# Substitutions in a nanobody against an MmcQ/YjbR family protein

The target is a MmcQ/YjbR family DNA-binding protein from Lactobacillaceae.

Target sequence: MKREKLFKFIEQKYGVLPETLWEKHPSYCVFRHNRNRKWFGIVMNVKRSSLGISQTGSEDVLDIKLDPETVEIIQNLDGFMPAYHMNKTNWISIRIGKVDDDQIFKLVDKSYKLTK

Starting nanobody (VHH): QVQLQESGGGLVQAGGSLRLSCTTSGFTFSDYQLSWFRQAPGEEREFVGAIEGSDGSTYYADSVKGRFTISRDNAKNTFYLQMNSLKTEDTAVYYCAAEEGYDTPALSAELFNYWGQGTQVTVSS

This is the structural model for those sequences.
């Protein structure tokens, strides 16, 4: 999916808008709880070489928090990766252009509930 | 406003110990991730370790596990890096950093907005 569809889902379901916290990284969009301000997701446009992918160009990845057992199981599945920039025990990177939209939405909901 | 100030850097011989302090103001520890980074000459800032503000859980880079310990004193708004069994490879400018709302510490310096000025640690052979 394109990031705009993901952002629309997050706004509609949780009432959360993306925050751009870094002038150096205008594509980095943070999603945090309104009440406690904890992060439950971050979307970044990243060079594929920085992800260890032997392809040119860049793509959007979503980092979310999951329980460590789930992270260990899914990080090696197609479209999933060890977390970029975040703790790799509790966070996972998702290539949002490569994973089914409904699966992404379910995983975002898990991250939201874990960070409540 | 959020402010951080490192202290305790200096020259130490290999095998020695040093304790760094980060004095903070402008935020509540339970709402923030508090991290130590370091930068050797010609390198990018690398993650050293972090303490979770809400429950005091600690996380360390593999290169320092078992040698470095992070602790905090909420009453003094200060957190610490105790460095033991120092190696020449630990020579760097050490920075404390903070960012709001993390459940677990970020590993990349580019995800932190609040930084101290840095303190030099030099480990001689």
């Amino acid at each position: 999916m394109k990031r705009e569809k993901l952002f629309k889902f997050i706004e509609q379901k949780y009432g959360v808008l993306p925050e751009t916290l870094w002038e150096k990284h205008p594509s980095y969009c943070v999603f945090r709880h309104n009440r406690n301000r904890k992060w439950f997701g971050i979307v970044m446009n990243v060079k594929r070489s920085s992800l260890g992918i032997s392809q040119t160009g860049s793509e959007d990845v979503l980092d979310i928090k999951l329980d460590p057992e789930t992270v260990e199981i899914i990080q090696n599945l197609d479209g999933f990766m060890p977390a970029y920039h975040m703790n790799k025990t509790n966070w996972i990177s998702i290539r949002i252009g490569k994973v089914d939209d409904d699966q992404i939405f379910k995983l975002v909901d898990k991250s939201y509930k874990l960070t409540k | 406003q959020v402010q951080l100030q490192e202290s305790g850097g200096g020259l130490v011989q290999a095998g020695g110990s040093l304790r760094l302090s980060c004095t903070t103001s402008g935020f509540t520890f339970s709402d923030y991730q508090l991290s130590w980074f370091r930068q050797a000459p010609g390198e990018e800032r690398e993650f050293v370790g972090a303490i979770e503000g809400s429950d005091g859980s600690t996380y360390y880079a593999d290169s320092v596990k078992g040698r470095f310990t992070i602790s905090r004193d909420n009453a003094k708004n200060t957190f610490y890096l105790q460095m033991n069994s120092l190696k020449t490879e630990d020579t760097a400018v050490y920075y404390c950093a903070a960012e709001e709302g993390y459940d677990t510490p970020a590993l990349s310096a580019e995800l932190f907005n609040y930084w101290g000025q840095g303190t030099q640690v030099t480990v001689s052979s």

All structures and outcomes here come from computational predictions of the interface, not from measurement. Numbering is sequential along each chain rather than by an antibody scheme.

The binder sits on the target through CDR3. Binder E100 and D103 form salt bridges with the target's basic R32, K38 and K65, while binder residues 106–111 lie along target H85–N87, W22, H25 and Y28. This is the first working design, and substitutions carry forward only where stated.

## 1. D103Y

Binder D103 forms salt bridges with target K38 and K65. Applied to the working design, D103Y is predicted to be binding-neutral. The tyrosine only grazes target W39, and binder G101 loses its backbone bond there. A new hydrogen bond from binder T104 to target K65 may compensate.

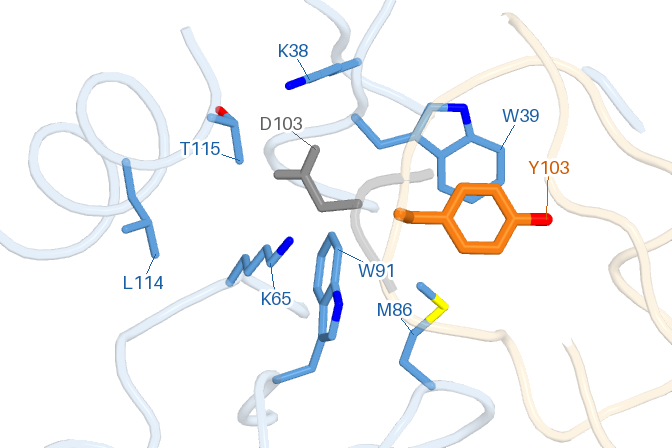
D103Y near target K38, W39 and K65, with the old side chain gray, the new one orange and target residues blue. Here and below, any dashes link polar atoms that lie close in one sampled model; only those that persist from model to model count as bonds in the text.

## 2. D103T

Threonine replaces the same lysine-paired aspartate. In the model, the D103T variant performs on par with the working design. T103 rests against target K38, K65 and T115 and hydrogen-bonds to K65, suggesting that neutral polar contacts can replace the charge.

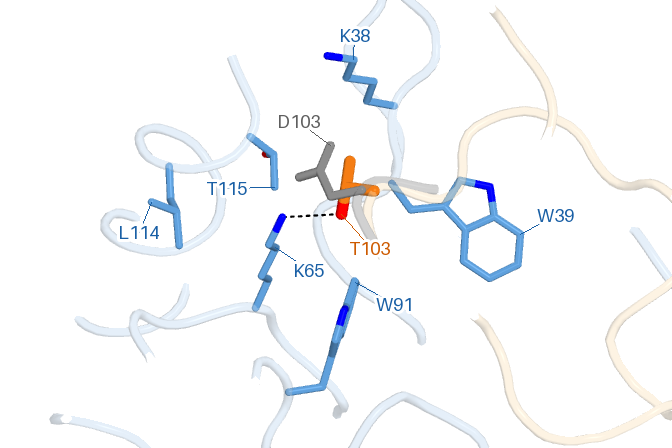
D103T near target K38, K65 and T115.

## 3. F112T

Binder F112 only brushes target W22. F112T is predicted to be detrimental to binding. The variant cannot be placed reliably, so contacts offer no explanation; the aromatic ring may support CDR3's own shape.

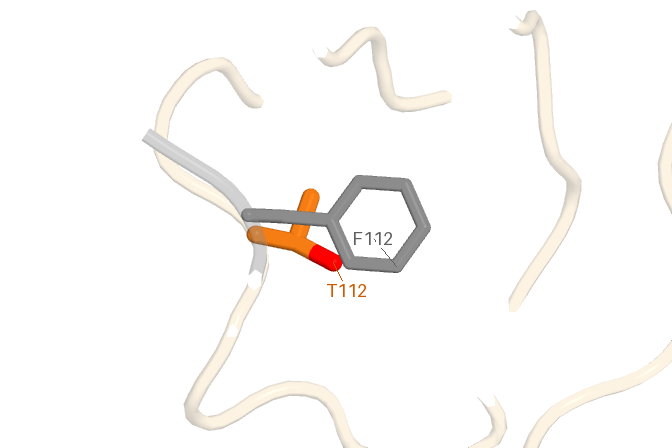
F112T, with no target residue near enough to draw.

## 4. P105G

Binder P105 makes marginal contact with target M86 and N87. Under P105G, predicted affinity moves upward, and the substitution is kept. G105 forms a backbone-to-backbone hydrogen bond with target N87, perhaps because removing the proline ring frees the loop. Nearby contacts rearrange: binder Y102 shifts from target W39 to K38, and binder T104 settles against W39.

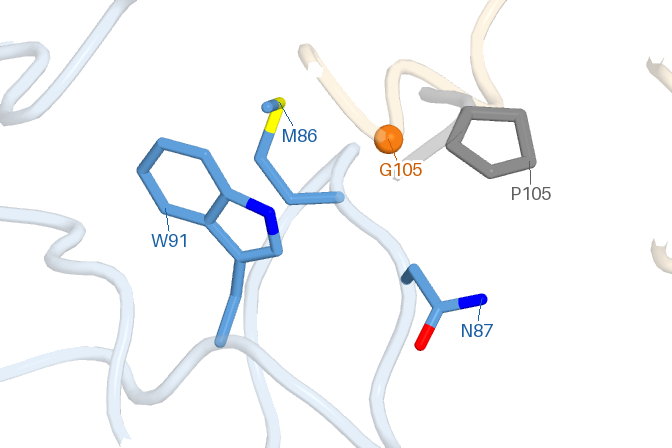
P105G near target M86, N87 and W91.

## 5. S108Q

Binder S108 lies against target H85, with both backbone and side-chain hydrogen bonds. According to the structural model, S108Q decreases binding. Glutamine still touches H85 but loses both bonds, and is probably too long for this spot.

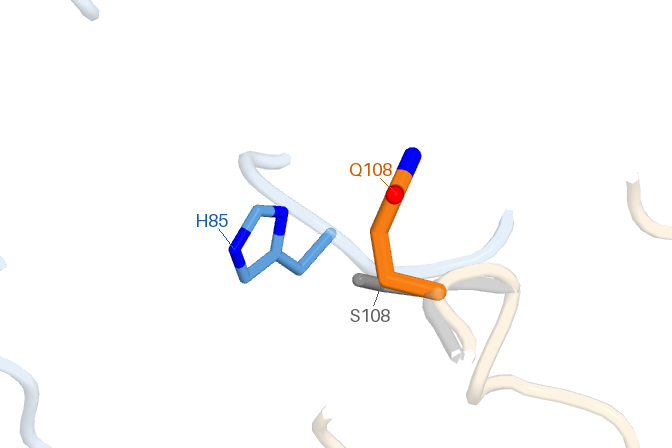
S108Q beside target H85.

## 6. E100Q

In the working design, binder E100 pairs with target R37. With E100Q, the binder is expected to bind about as well as before. Glutamine hydrogen-bonds to target R32, which may offset the lost salt bridge.

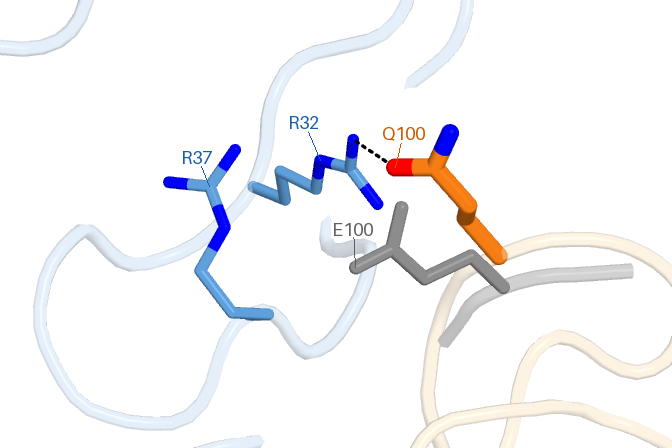
E100Q near target R32 and R37.

## 7. E99W

Binder E99 rests on target W39. Applied to the working design, E99W is predicted to disfavor binding. Tryptophan reaches target L21 and W22 as well as W39, so the contacts alone do not explain the decline. Its bulk may strain the loop.

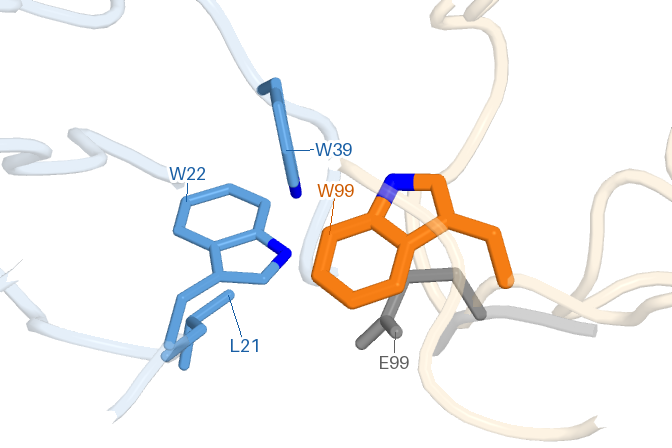
E99W near target L21, W22 and W39.

## 8. L111Q

Binder L111 nestles among target W22, Y28 and H85, with a backbone hydrogen bond to W22. In the model, the L111Q variant performs far worse than the working design. No dependable binding orientation emerges. A polar amide is probably a poor substitute for leucine among these rings.

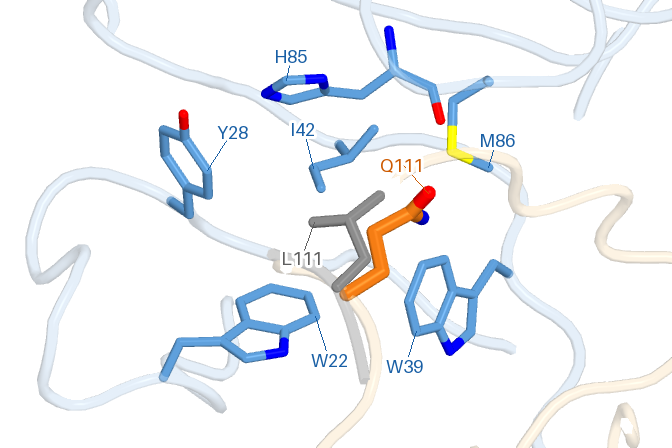
L111Q laid onto the earlier design's pose, near target W22, Y28 and H85.

## 9. D103I

Binder D103 now has a salt bridge to target K38 and a backbone hydrogen bond to K65. D103I is predicted to be detrimental to binding. Isoleucine contacts target W39 instead, and binder T104 loses its hold on that ring. Tyrosine also left the lysines, without penalty before P105G, so the cost may lie in disturbing this loop arrangement rather than in losing charge.

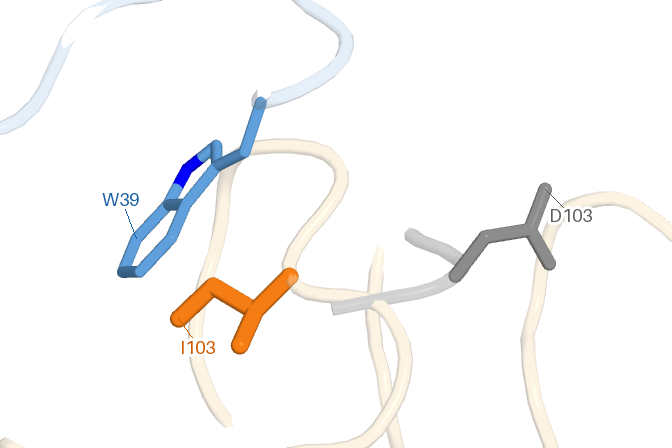
D103I near target W39, with the old binder laid onto the new pose.

## 10. L111R

Arginine replaces the binder leucine lodged against target W22, Y28 and H85. Under L111R, computed affinity moves sharply downward. The bound arrangement is again uncertain. Together with L111Q, this suggests that the site needs a nonpolar side chain.

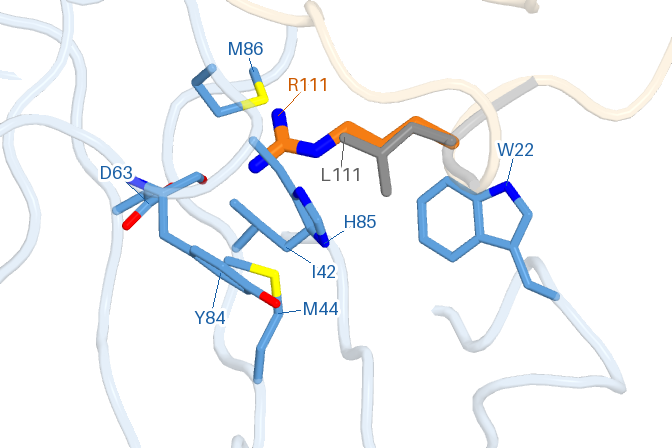
L111R laid onto the earlier design's pose, near target W22, I42, D63 and H85.

## 11. D103N

Binder D103, in contact with target K38 and K65, becomes its neutral amide counterpart. According to the structural model, D103N leaves binding essentially unaffected. Asparagine gives up the K38 salt bridge but lies against K65 and hydrogen-bonds to it, which appears sufficient.

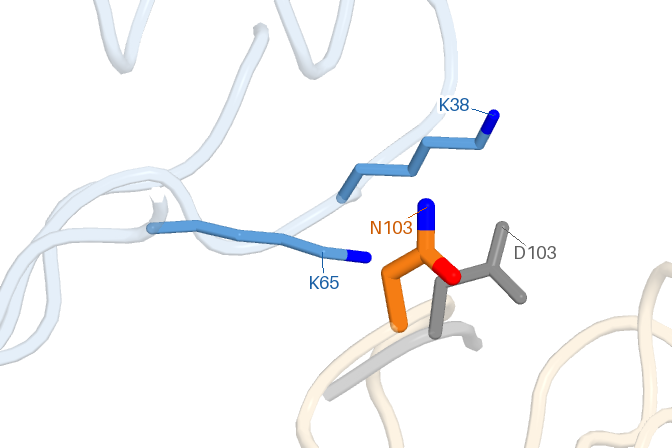
D103N near target K38 and K65.

## 12. N113F

Binder N113 hydrogen-bonds to the backbone of target L21. With N113F, the binder is expected to bind far worse. Phenylalanine merely skims target L21 and W22. It cannot make the amide's hydrogen bond and apparently offers little packing in return.

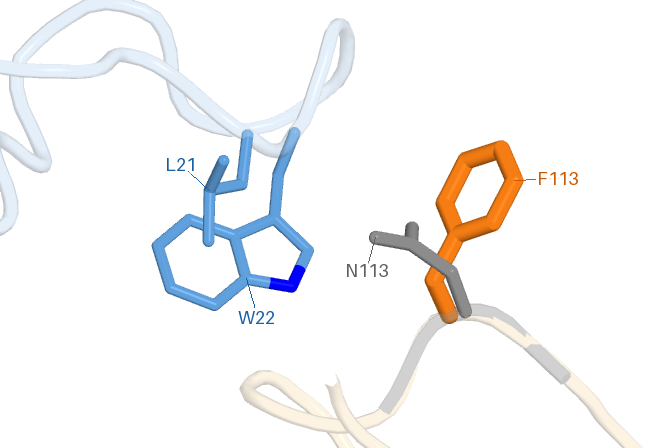
N113F near target L21 and W22.

## 13. L107T

Binder L107 lies on target M86 and N87 and shares a backbone hydrogen bond with H85. Applied to the working design, L107T is predicted to strongly favor binding, and it joins P105G. Threonine retains those contacts and adds hydrogen bonds to the backbone of target H85 and M86; its hydroxyl is the likely source of the gain. Binder Y59 also meets target N87, while binder T104 loses a backbone bond to target W91.

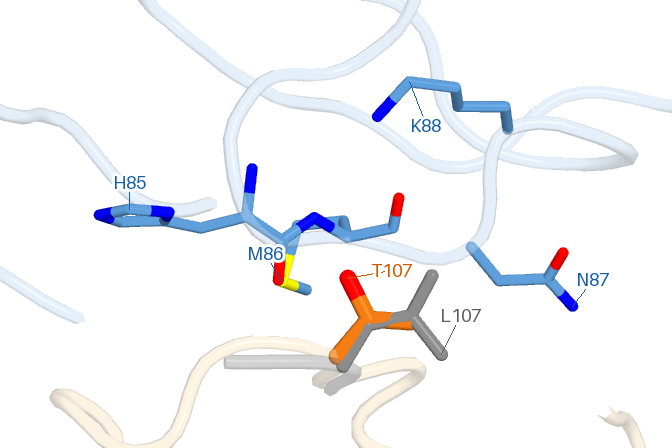
L107T along target H85, M86, N87 and K88.

## 14. A106L

Binder A106 has only glancing contact with target H85 and M86. In the model, the A106L variant performs worse than the working design. Leucine presses against target W39 and M86, and binder D103 and T104 gain bonds to target K65 and W91, respectively. These added contacts leave the decline unexplained.

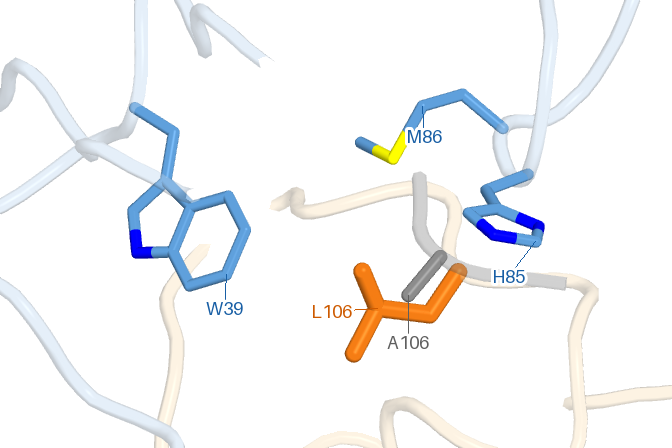
A106L near target W39, H85 and M86.

## 15. Y102G

Binder Y102 leans on target K38. Y102G is predicted to be beneficial for binding and is carried forward. Glycine has no consistent target contact, but binder E99 and E100 regain contact with target W39, and E100 pairs with target R32. Added flexibility may seat this stretch better, outweighing hydrogen bonds lost at binder S108 and L111.

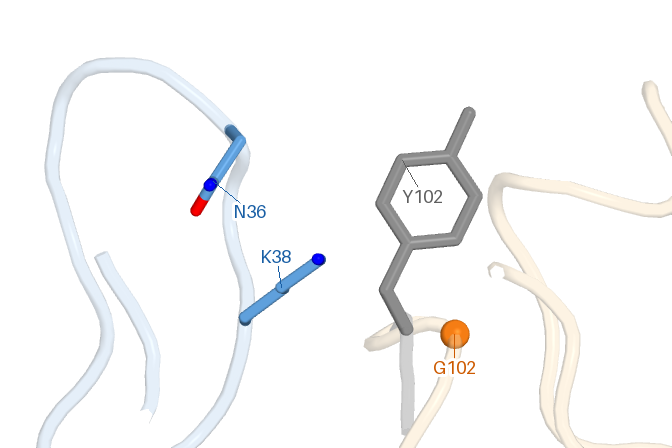
Y102G near target N36 and K38.

## 16. G101R

Binder G101 sits just within reach of target R32, R37, K38 and W39. Under G101R, predicted affinity drops steeply. Arginine lies on target W39, binder E99 loses that contact, and binder E110 loses contacts with target W22 and H85. Crowding, and positive charge beside a basic patch, are plausible causes.

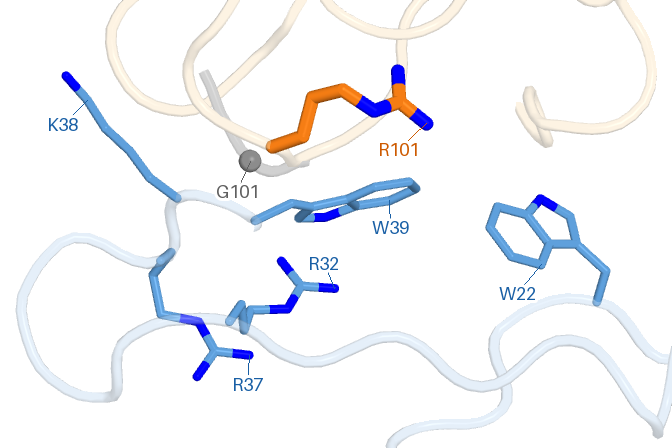
G101R near target R32, R37, K38 and W39.

## 17. S108A

Binder S108 now touches target H85 without hydrogen bonding. According to the structural model, S108A leaves binding about the same. Alanine keeps that contact, while binder E110 and L111 add contacts with target Y28 and W22, respectively. Set beside S108Q, this suggests that small size matters more than the hydroxyl.

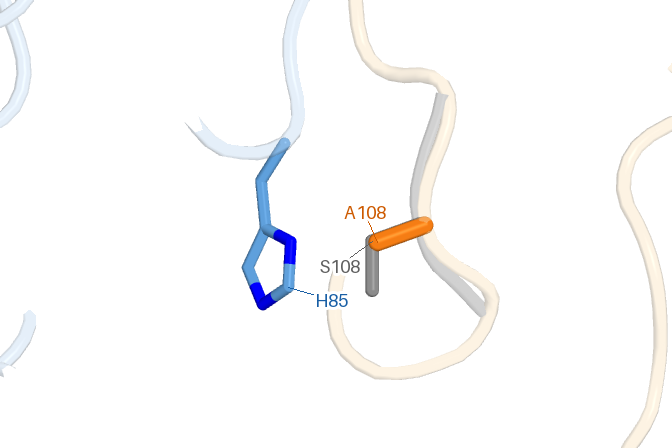
S108A beside target H85.

## 18. Y59F

Binder Y59, in CDR2, rests against target N87. With Y59F, the binder is expected to bind about as well as before. Phenylalanine preserves the contact, and binder L111 regains its backbone bond to target W22. The tyrosine hydroxyl seems dispensable.

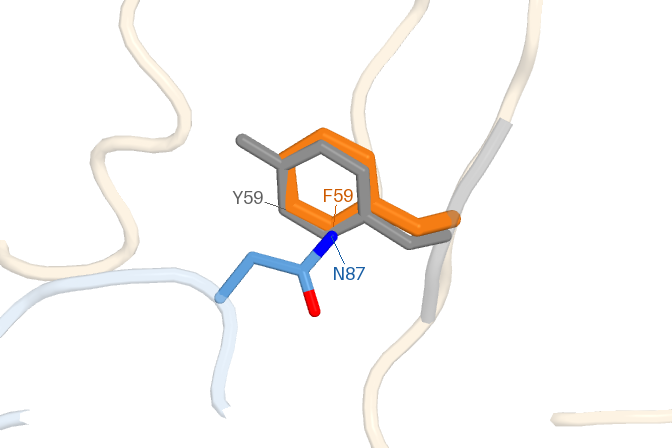
Y59F beside target N87.

## The final design

The best-ranked design is Y102G/P105G/L107T. It is predicted to bind far better than the start, with a confidently modelled interface.

Final sequence: QVQLQESGGGLVQAGGSLRLSCTTSGFTFSDYQLSWFRQAPGEEREFVGAIEGSDGSTYYADSVKGRFTISRDNAKNTFYLQMNSLKTEDTAVYYCAAEEGGDTGATSAELFNYWGQGTQVTVSS

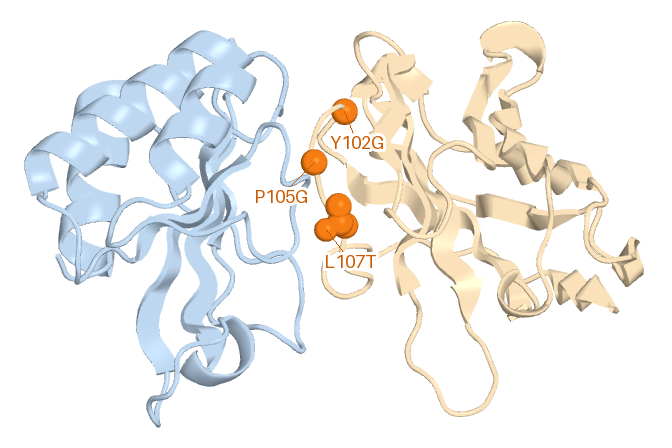
The final complex, with the target pale blue, the binder pale orange and the side chains that differ from the start as orange spheres.

## What this target wants from a binder

The predictions favor a CDR3 that follows the backbone of target H85–N87, with glycine at binder position 105, a hydrogen-bonding threonine at 107 and a small residue at 108. They also favor a nonpolar leucine at binder 111 against target W22 and Y28, asparagine at 113 for the backbone of target L21, and retaining binder F112. Binder E110 hydrogen-bonds to target W22, Y28 and H85, though no variant tests it.

Near the target's basic patch and W39, the predictions favor glycines at binder 101 and 102. The acids at binder 100 and 103 can each give way to a neutral polar residue.

The computed outcomes argue against polar or charged residues at binder 111, arginine at 101, phenylalanine at 113, isoleucine at 103, and added bulk at 99, 106 or 108, even where a larger side chain touches more of the target.